A nanobody against an archaeal DUF2096 domain-containing protein

The target is a DUF2096 domain-containing protein from Archaea: MSSYENVWRALAELITEFRRRNLGIPPQVMDDLRSAKTLIEVLKLDPSVVETTERIEGYLRNVESYLLPVVQNEFEPSAAEEWMRRVEEAWRVLPRAREAPIRFVPGLPRGQHWVRIRVEELLNVDEVGEMAEEEGVSWRIEEDGYVLVYGEGTKVKSLIKRIAKKLRNEGEAV

The starting nanobody, numbered sequentially rather than by an antibody scheme: QVQLQESGGGLVQAGGSLRLSCAASGSISSINAMGWYRQAPGKQREFVAISNNTYEFYAGSVKGRFTISRDNAKNTVYLQMNSLEPEDTAVYYCNVLASYVLYWGQGTQVTVSA

In silico complex, binder last:
């Protein structure tokens, strides 16, 4: 989520370069850059709002839709390649949801905390299930292959810390 | 992997009109923006117009005379050029931004005679 700031910053620095080169920037481009920044700040306060991420991406795409053709047309080839690569890399490091965002999990008791965990090669379903049972946290396999863990908030948080620690330790043992 | 085909150029008298078309094919689901640049003899290629998913931009020299429009179902961008002047004589290039890659057409000649 904070990775949208990296894209925003890359585009803002490119706009500074436009101004240094005396290249014009339409007011609509500046408006969209500001709107993206405002929504990035909203996302920091409430990261659950899916429509905000779609709007941020839309604004940032609009900004680059003007800037990138101009870069390729006006900048020296090596400078243009460097700026294009920088923008591409800013998008590439953005965390990406592999599946549609889930806003709510039906069938849970009210007041329960939940987390969806993507099972990877270093952590299997049996290990997640064992750790969940040891922490007093309920769990199940979802249709999309994710593992849902749910229960009392402090226990779910403790479980997540334990899973993260295990993944870090297994990566280090390589 | 995006291919562009311009059409609609030609010879026209000053005050006349032309409509340019540019059809995109290939990996078209990722198109963010489509637009037009032009290059007059002995000059740098210059921006004319661009359409993204939200709005259009125009160069000052063509604003009010040219209109960009886009048919997203056909992945085609149009440039309606009215009140043409000899100074509009140029090769007109379509461009497309798809993801982070820019594609350019081969160009279509527009010649405006006095």

All structures and outcomes described here are computed predictions, and real binding may differ.

The first round tests p.Asn52Tyr in the binder's CDR2, where Asn52 hydrogen-bonds to target Ser65. If this substitution is applied, binding is predicted to fall sharply below that of the parent, the best design so far. The variant has no reliable placement on the target. A bulky ring probably cannot fit where the small amide meets the helix, and Asn52 stays.

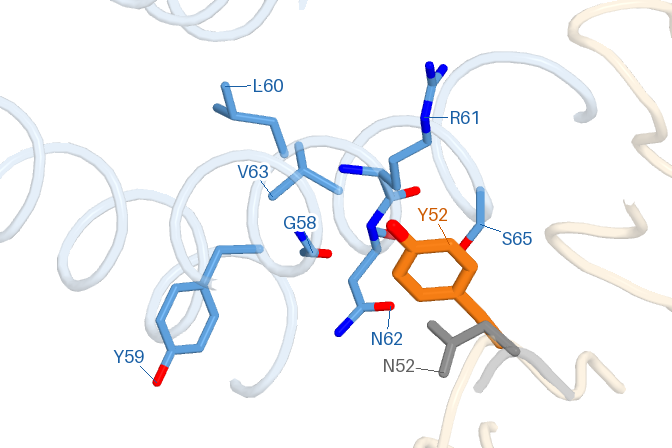
The p.Asn52Tyr variant overlaid on the parent's pose, with the old side chain gray, the new one orange and target residues, including Arg61, Asn62 and Ser65, blue. Throughout, dashed lines are the polar contacts of just the one model drawn; only those that persist from model to model count as bonds in the text.

Round two replaces the same partner of target Ser65 through p.Asn52Ile. Introducing it greatly lowers the predicted affinity, so the parent is kept. No dependable complex emerges. Isoleucine is close to asparagine in size but its side chain cannot hydrogen-bond, which suggests that bulk alone is not the issue.

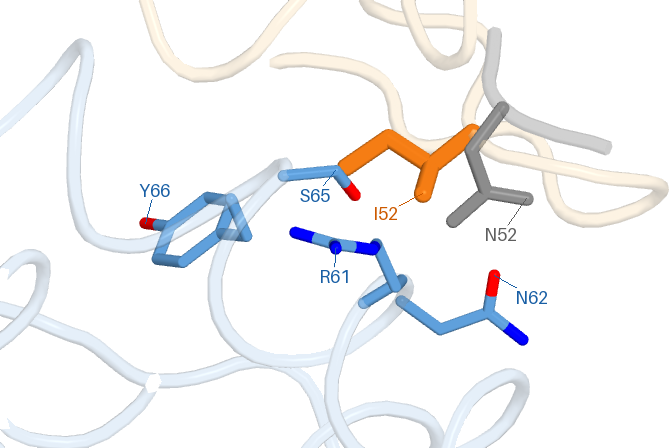
The p.Asn52Ile variant on the parent's pose, near target Asn62, Ser65 and Tyr66.

Round three makes p.Tyr55Phe in CDR2. Binder Tyr55 lies against target Gln28 and Asp32, hydrogen-bonding to Asp32 and to the backbone of Gln28. Versus the parent, the variant is predicted to bind far worse and is dropped. Its pose is uncertain, but only the hydroxyl has been removed, so that group's hydrogen bonds appear important.

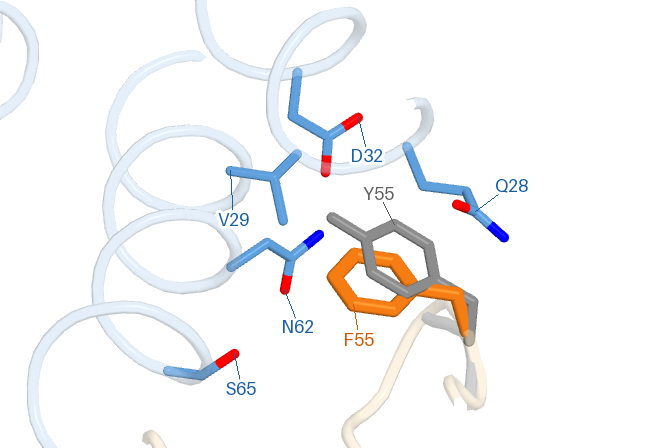
The p.Tyr55Phe variant on the parent's pose, near target Gln28, Asp32 and Asn62.

Round four, p.Asn52Leu, returns to the binder amide that bonds to target Ser65. The substitution is expected to strongly disfavor complex formation, and the parent stands. The model finds no convincing arrangement of the two proteins. Leucine roughly copies the shape of asparagine, which points to lost polarity as the cause.

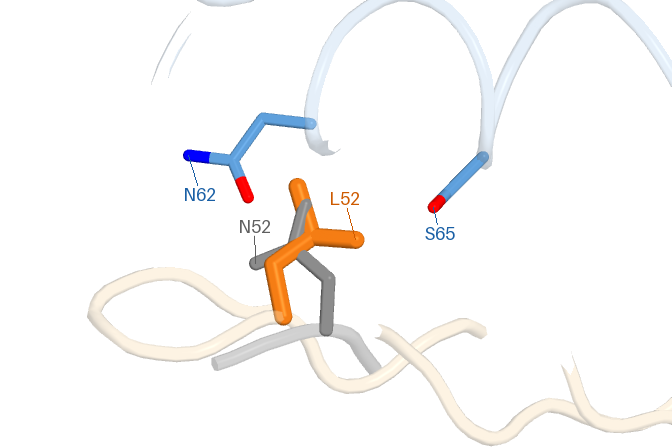
The p.Asn52Leu substitution beside target Asn62 and Ser65.

In round five, p.Asn52Phe puts a phenyl ring in place of that same hydrogen-bonding amide. The variant is set against the parent, and its computed binding is far inferior. It cannot be placed with confidence and is discarded. The ring presumably adds crowding while offering target Ser65 no polar partner.

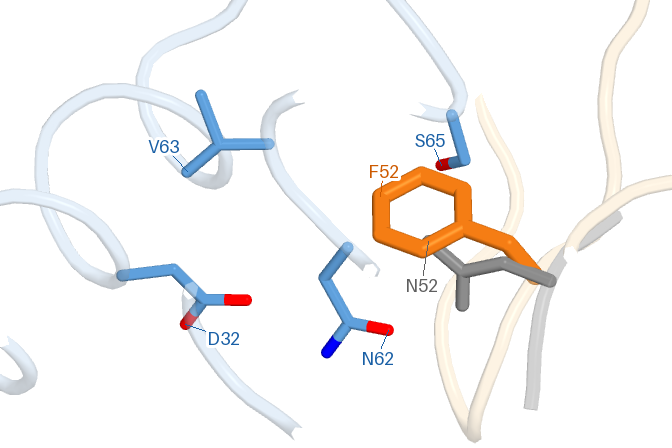
The p.Asn52Phe variant on the parent's pose, near target Asp32, Asn62 and Ser65.

Round six makes a change in CDR3, p.Leu102Tyr, where the binder's leucine rests against target Pro69, Gln72 and Met84. The predicted outcome is a steep decline in binding, and Leu102 is retained. No trustworthy contacts can be assigned to the tyrosine. Its long, rigid side chain may be too large for this mostly nonpolar patch.

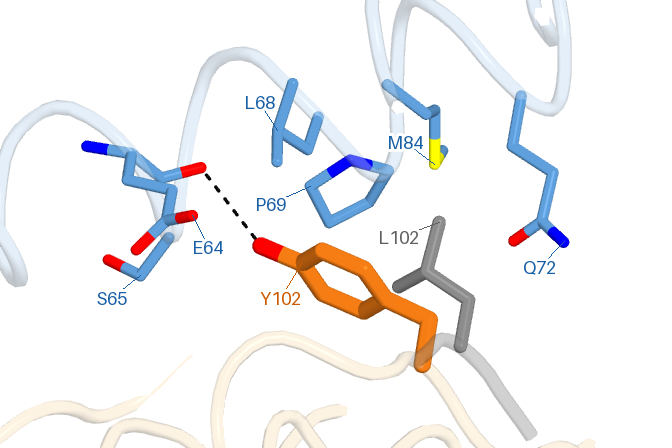
The p.Leu102Tyr substitution among target Leu68, Pro69, Gln72 and Met84.

Round seven tests p.Phe57Ser in CDR2, where binder Phe57 covers target Pro26, Gln28, Val29 and Tyr66. If it is applied, binding is expected to drop far below the parent's, so it is not carried forward. The variant has no well-defined pose. Serine is probably too small and polar to cover this largely hydrophobic surface.

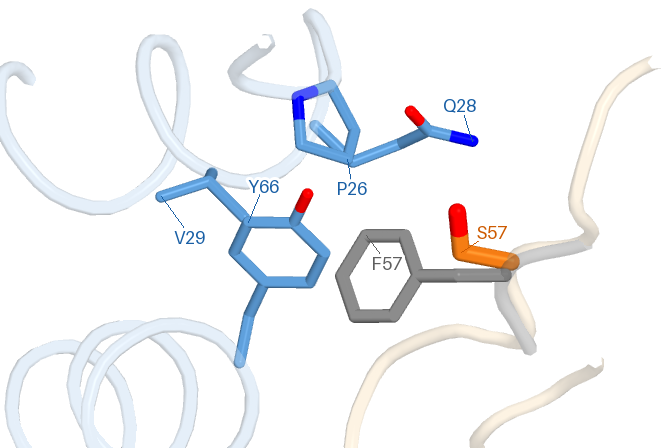
The p.Phe57Ser variant on the parent's pose, near target Pro26, Gln28, Val29 and Tyr66.

Round eight, p.Tyr55Pro, replaces the binder tyrosine that touches and hydrogen-bonds to target Gln28 and Asp32. Introducing proline severely lowers the modelled affinity, and the parent is unchanged. The bound arrangement is unresolved. Proline lacks both the reach and the hydroxyl of tyrosine, and it may also distort the loop.

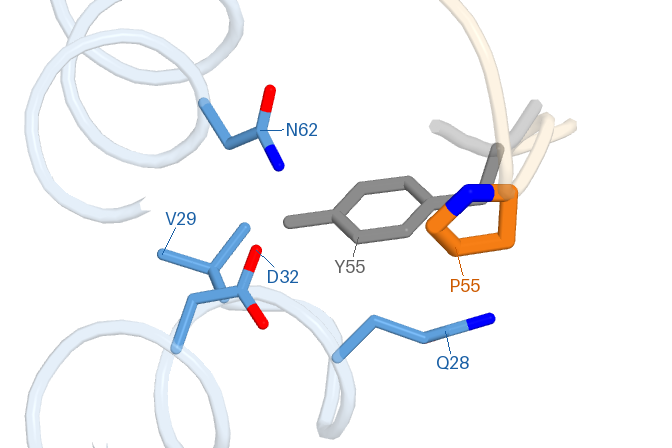
The p.Tyr55Pro variant on the parent's pose, near target Gln28, Val29 and Asp32.

Round nine applies p.Leu102His to the binder residue that meets target Pro69, Gln72 and Met84. Compared with the parent, the variant is predicted to bind much more weakly and is set aside. No credible pose is obtained. As with tyrosine, a flat ring bearing polar atoms seems a poor replacement for an aliphatic side chain here.

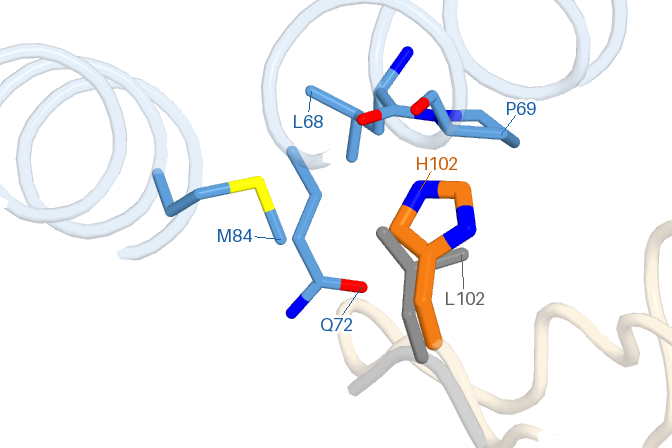
The p.Leu102His variant on the parent's pose, near target Leu68, Pro69, Gln72 and Met84.

Round ten makes p.Tyr100Phe in CDR3. Binder Tyr100 lies against target Arg61, Glu88 and Trp91 and hydrogen-bonds to Arg61. The substitution is predicted to favor complex formation, and the variant becomes the parent. Phe100 leaves Arg61, keeps Glu88 and Trp91, and gains target Val87. Nearby, binder Leu97 trades target Glu64 and Ser65 for Leu68. Without its hydroxyl, the ring apparently settles into more hydrophobic surroundings, which may outweigh the lost hydrogen bond.

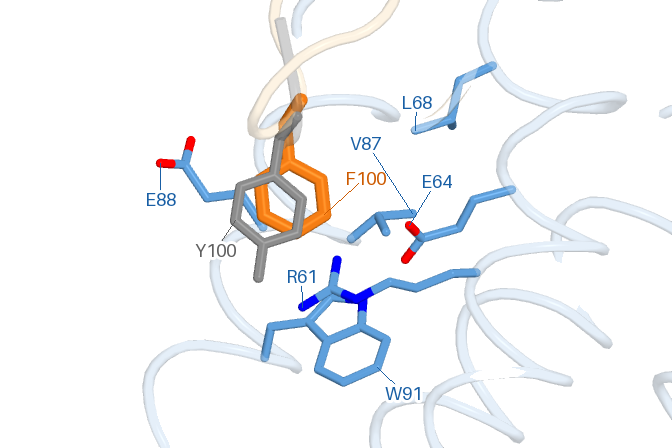
The p.Tyr100Phe substitution with target Arg61, Val87, Glu88 and Trp91.

Round eleven tests p.Asn52Ala in the new parent, whose Asn52 both touches and hydrogen-bonds to target Ser65. Set against that parent, the variant shows far inferior predicted binding and is rejected. Its position on the target is uncertain. Alanine is unlikely to crowd anything, so loss of the amide is the simplest explanation for every result at this position.

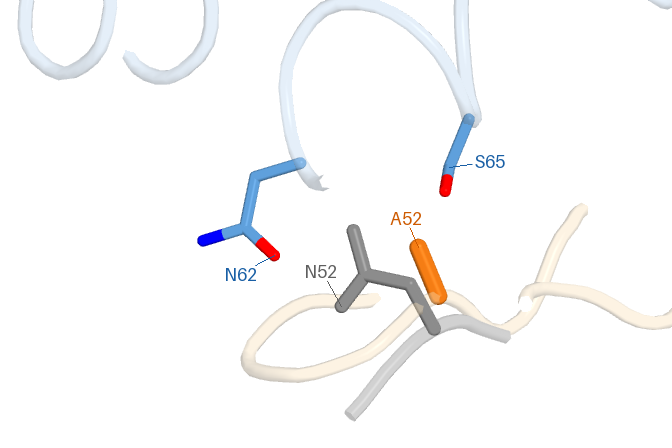
The p.Asn52Ala substitution beside target Asn62 and Ser65.

In round twelve the change is p.Phe57Leu, at a binder ring that now contacts target Pro26, Val29 and Tyr66. The computed outcome is an improvement in binding, and Leu57 joins Phe100 in the parent. The leucine keeps Pro26 and Tyr66 and touches target Gln28 in place of Val29. Binder Phe47 gains contact with Tyr66, binder Ile50 loses target Pro69, and binder Tyr37 moves its hydrogen bond from the backbone of Pro69 to that of target Val70. A smaller hydrophobic side chain may preserve coverage while letting the framework sit more comfortably.

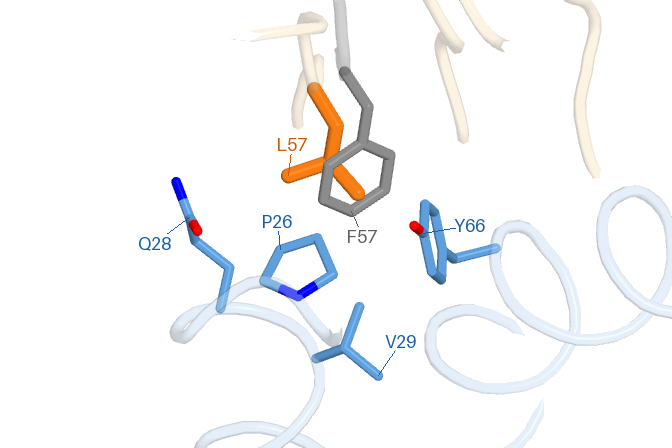
The p.Phe57Leu substitution with target Pro26, Gln28, Val29 and Tyr66.

Round thirteen, p.Leu57Tyr, alters the binder leucine lying on target Pro26, Gln28 and Tyr66. If it is applied, binding is predicted to go down, so Leu57 remains. Tyrosine keeps those neighbours and adds target Val29, but binder Tyr37 loses its hydrogen bond to the backbone of target Val70. An aromatic ring may undo the seating that leucine allows, even though it touches more of the target.

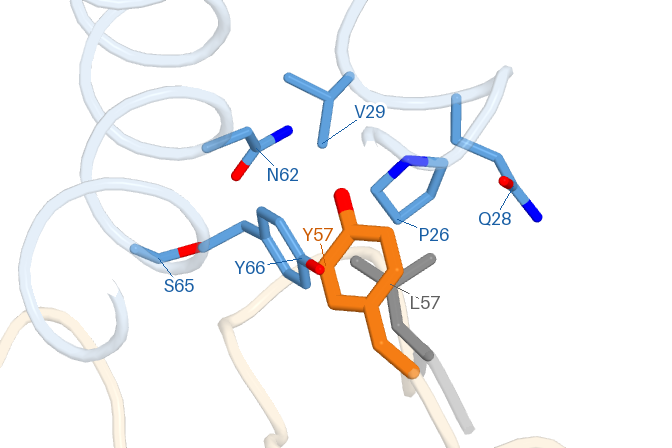
The p.Leu57Tyr substitution with target Pro26, Gln28, Val29 and Tyr66.

Round fourteen makes p.Tyr55Leu. In this parent, Tyr55 contacts target Gln28, Asp32 and Asn62 and hydrogen-bonds to Asp32. Introducing leucine greatly reduces the expected affinity, and tyrosine is kept. The binder adopts a different pose, with Leu55 against target Ser35, Leu39 and Tyr59. Like phenylalanine and proline, leucine cannot supply the bond to Asp32, which probably helps to fix the binder's orientation.

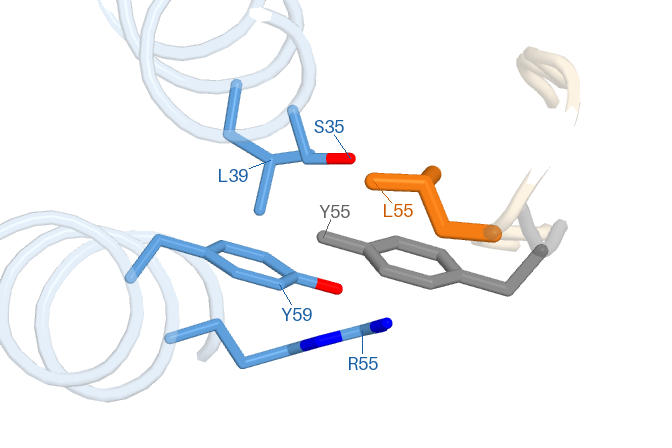
The p.Tyr55Leu substitution, with the parent overlaid on the new pose, near target Ser35, Leu39 and Tyr59.

Round fifteen tests p.Leu102Val, where binder Leu102 now touches target Leu68, Pro69, Gln72 and Met84. Versus the parent, the variant is predicted to bind better and is adopted. Val102 retains only Pro69 and Gln72, but binder Leu97 now reaches Pro69, and binder Trp104 settles against target Gln72 and Asn73. A compact aliphatic residue may let its neighbours approach the helix, as the rings of tyrosine and histidine presumably would not.

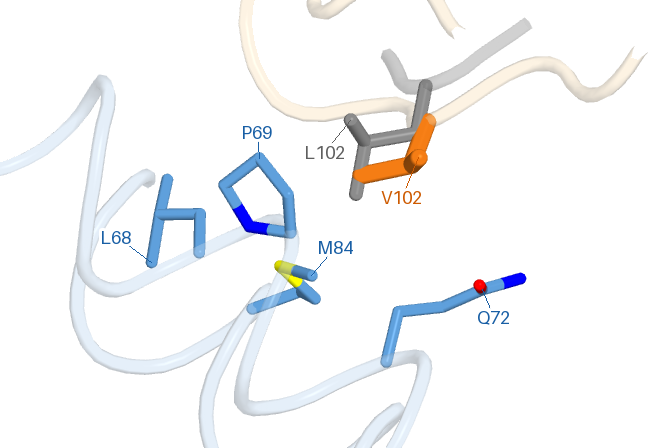
The p.Leu102Val substitution with target Leu68, Pro69, Gln72 and Met84.

The best design overall carries p.Phe57Leu, p.Tyr100Phe and p.Leu102Val, and is predicted to bind far better than the starting nanobody, with a confidently modelled interface. Its sequence is: QVQLQESGGGLVQAGGSLRLSCAASGSISSINAMGWYRQAPGKQREFVAISNNTYELYAGSVKGRFTISRDNAKNTVYLQMNSLEPEDTAVYYCNVLASFVVYWGQGTQVTVSA

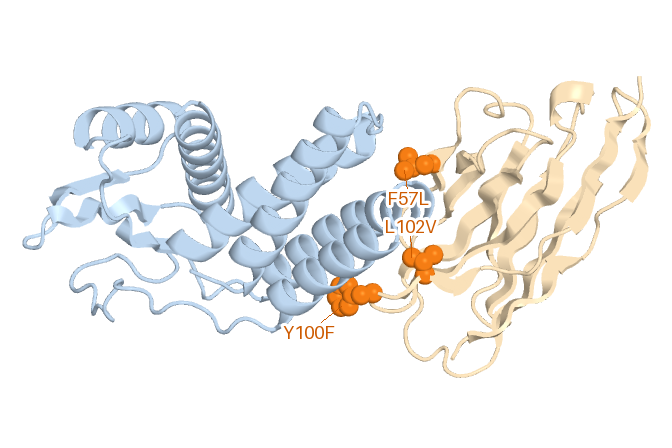
The whole final complex, with the target pale blue, the binder pale orange and the substituted side chains Leu57, Phe100 and Val102 as orange spheres.

Against this target, the predictions favor specific polar anchors in CDR2. The binder does best with asparagine at position 52, bonded to target Ser65, and tyrosine at 55, bonded to target Asp32. Elsewhere they favor hydrophobic side chains of matched size: leucine at 57 against target Pro26, Gln28 and Tyr66, phenylalanine at 100 against target Val87, Glu88 and Trp91, and valine at 102 against target Pro69 and Gln72. Binder Arg45, Thr54 and Trp104 add hydrogen bonds to target Asn73, Asn62 and Gln72 respectively, although no round tests their importance.

The predictions argue against removing the amide at binder position 52 or the hydroxyl at 55, against serine or a return to an aromatic ring at 57, and against polar rings at 102. They also suggest judging each hydrogen bond in its own setting, since the same exchange of tyrosine for phenylalanine is expected to weaken binding greatly at position 55 and to strengthen it at position 100.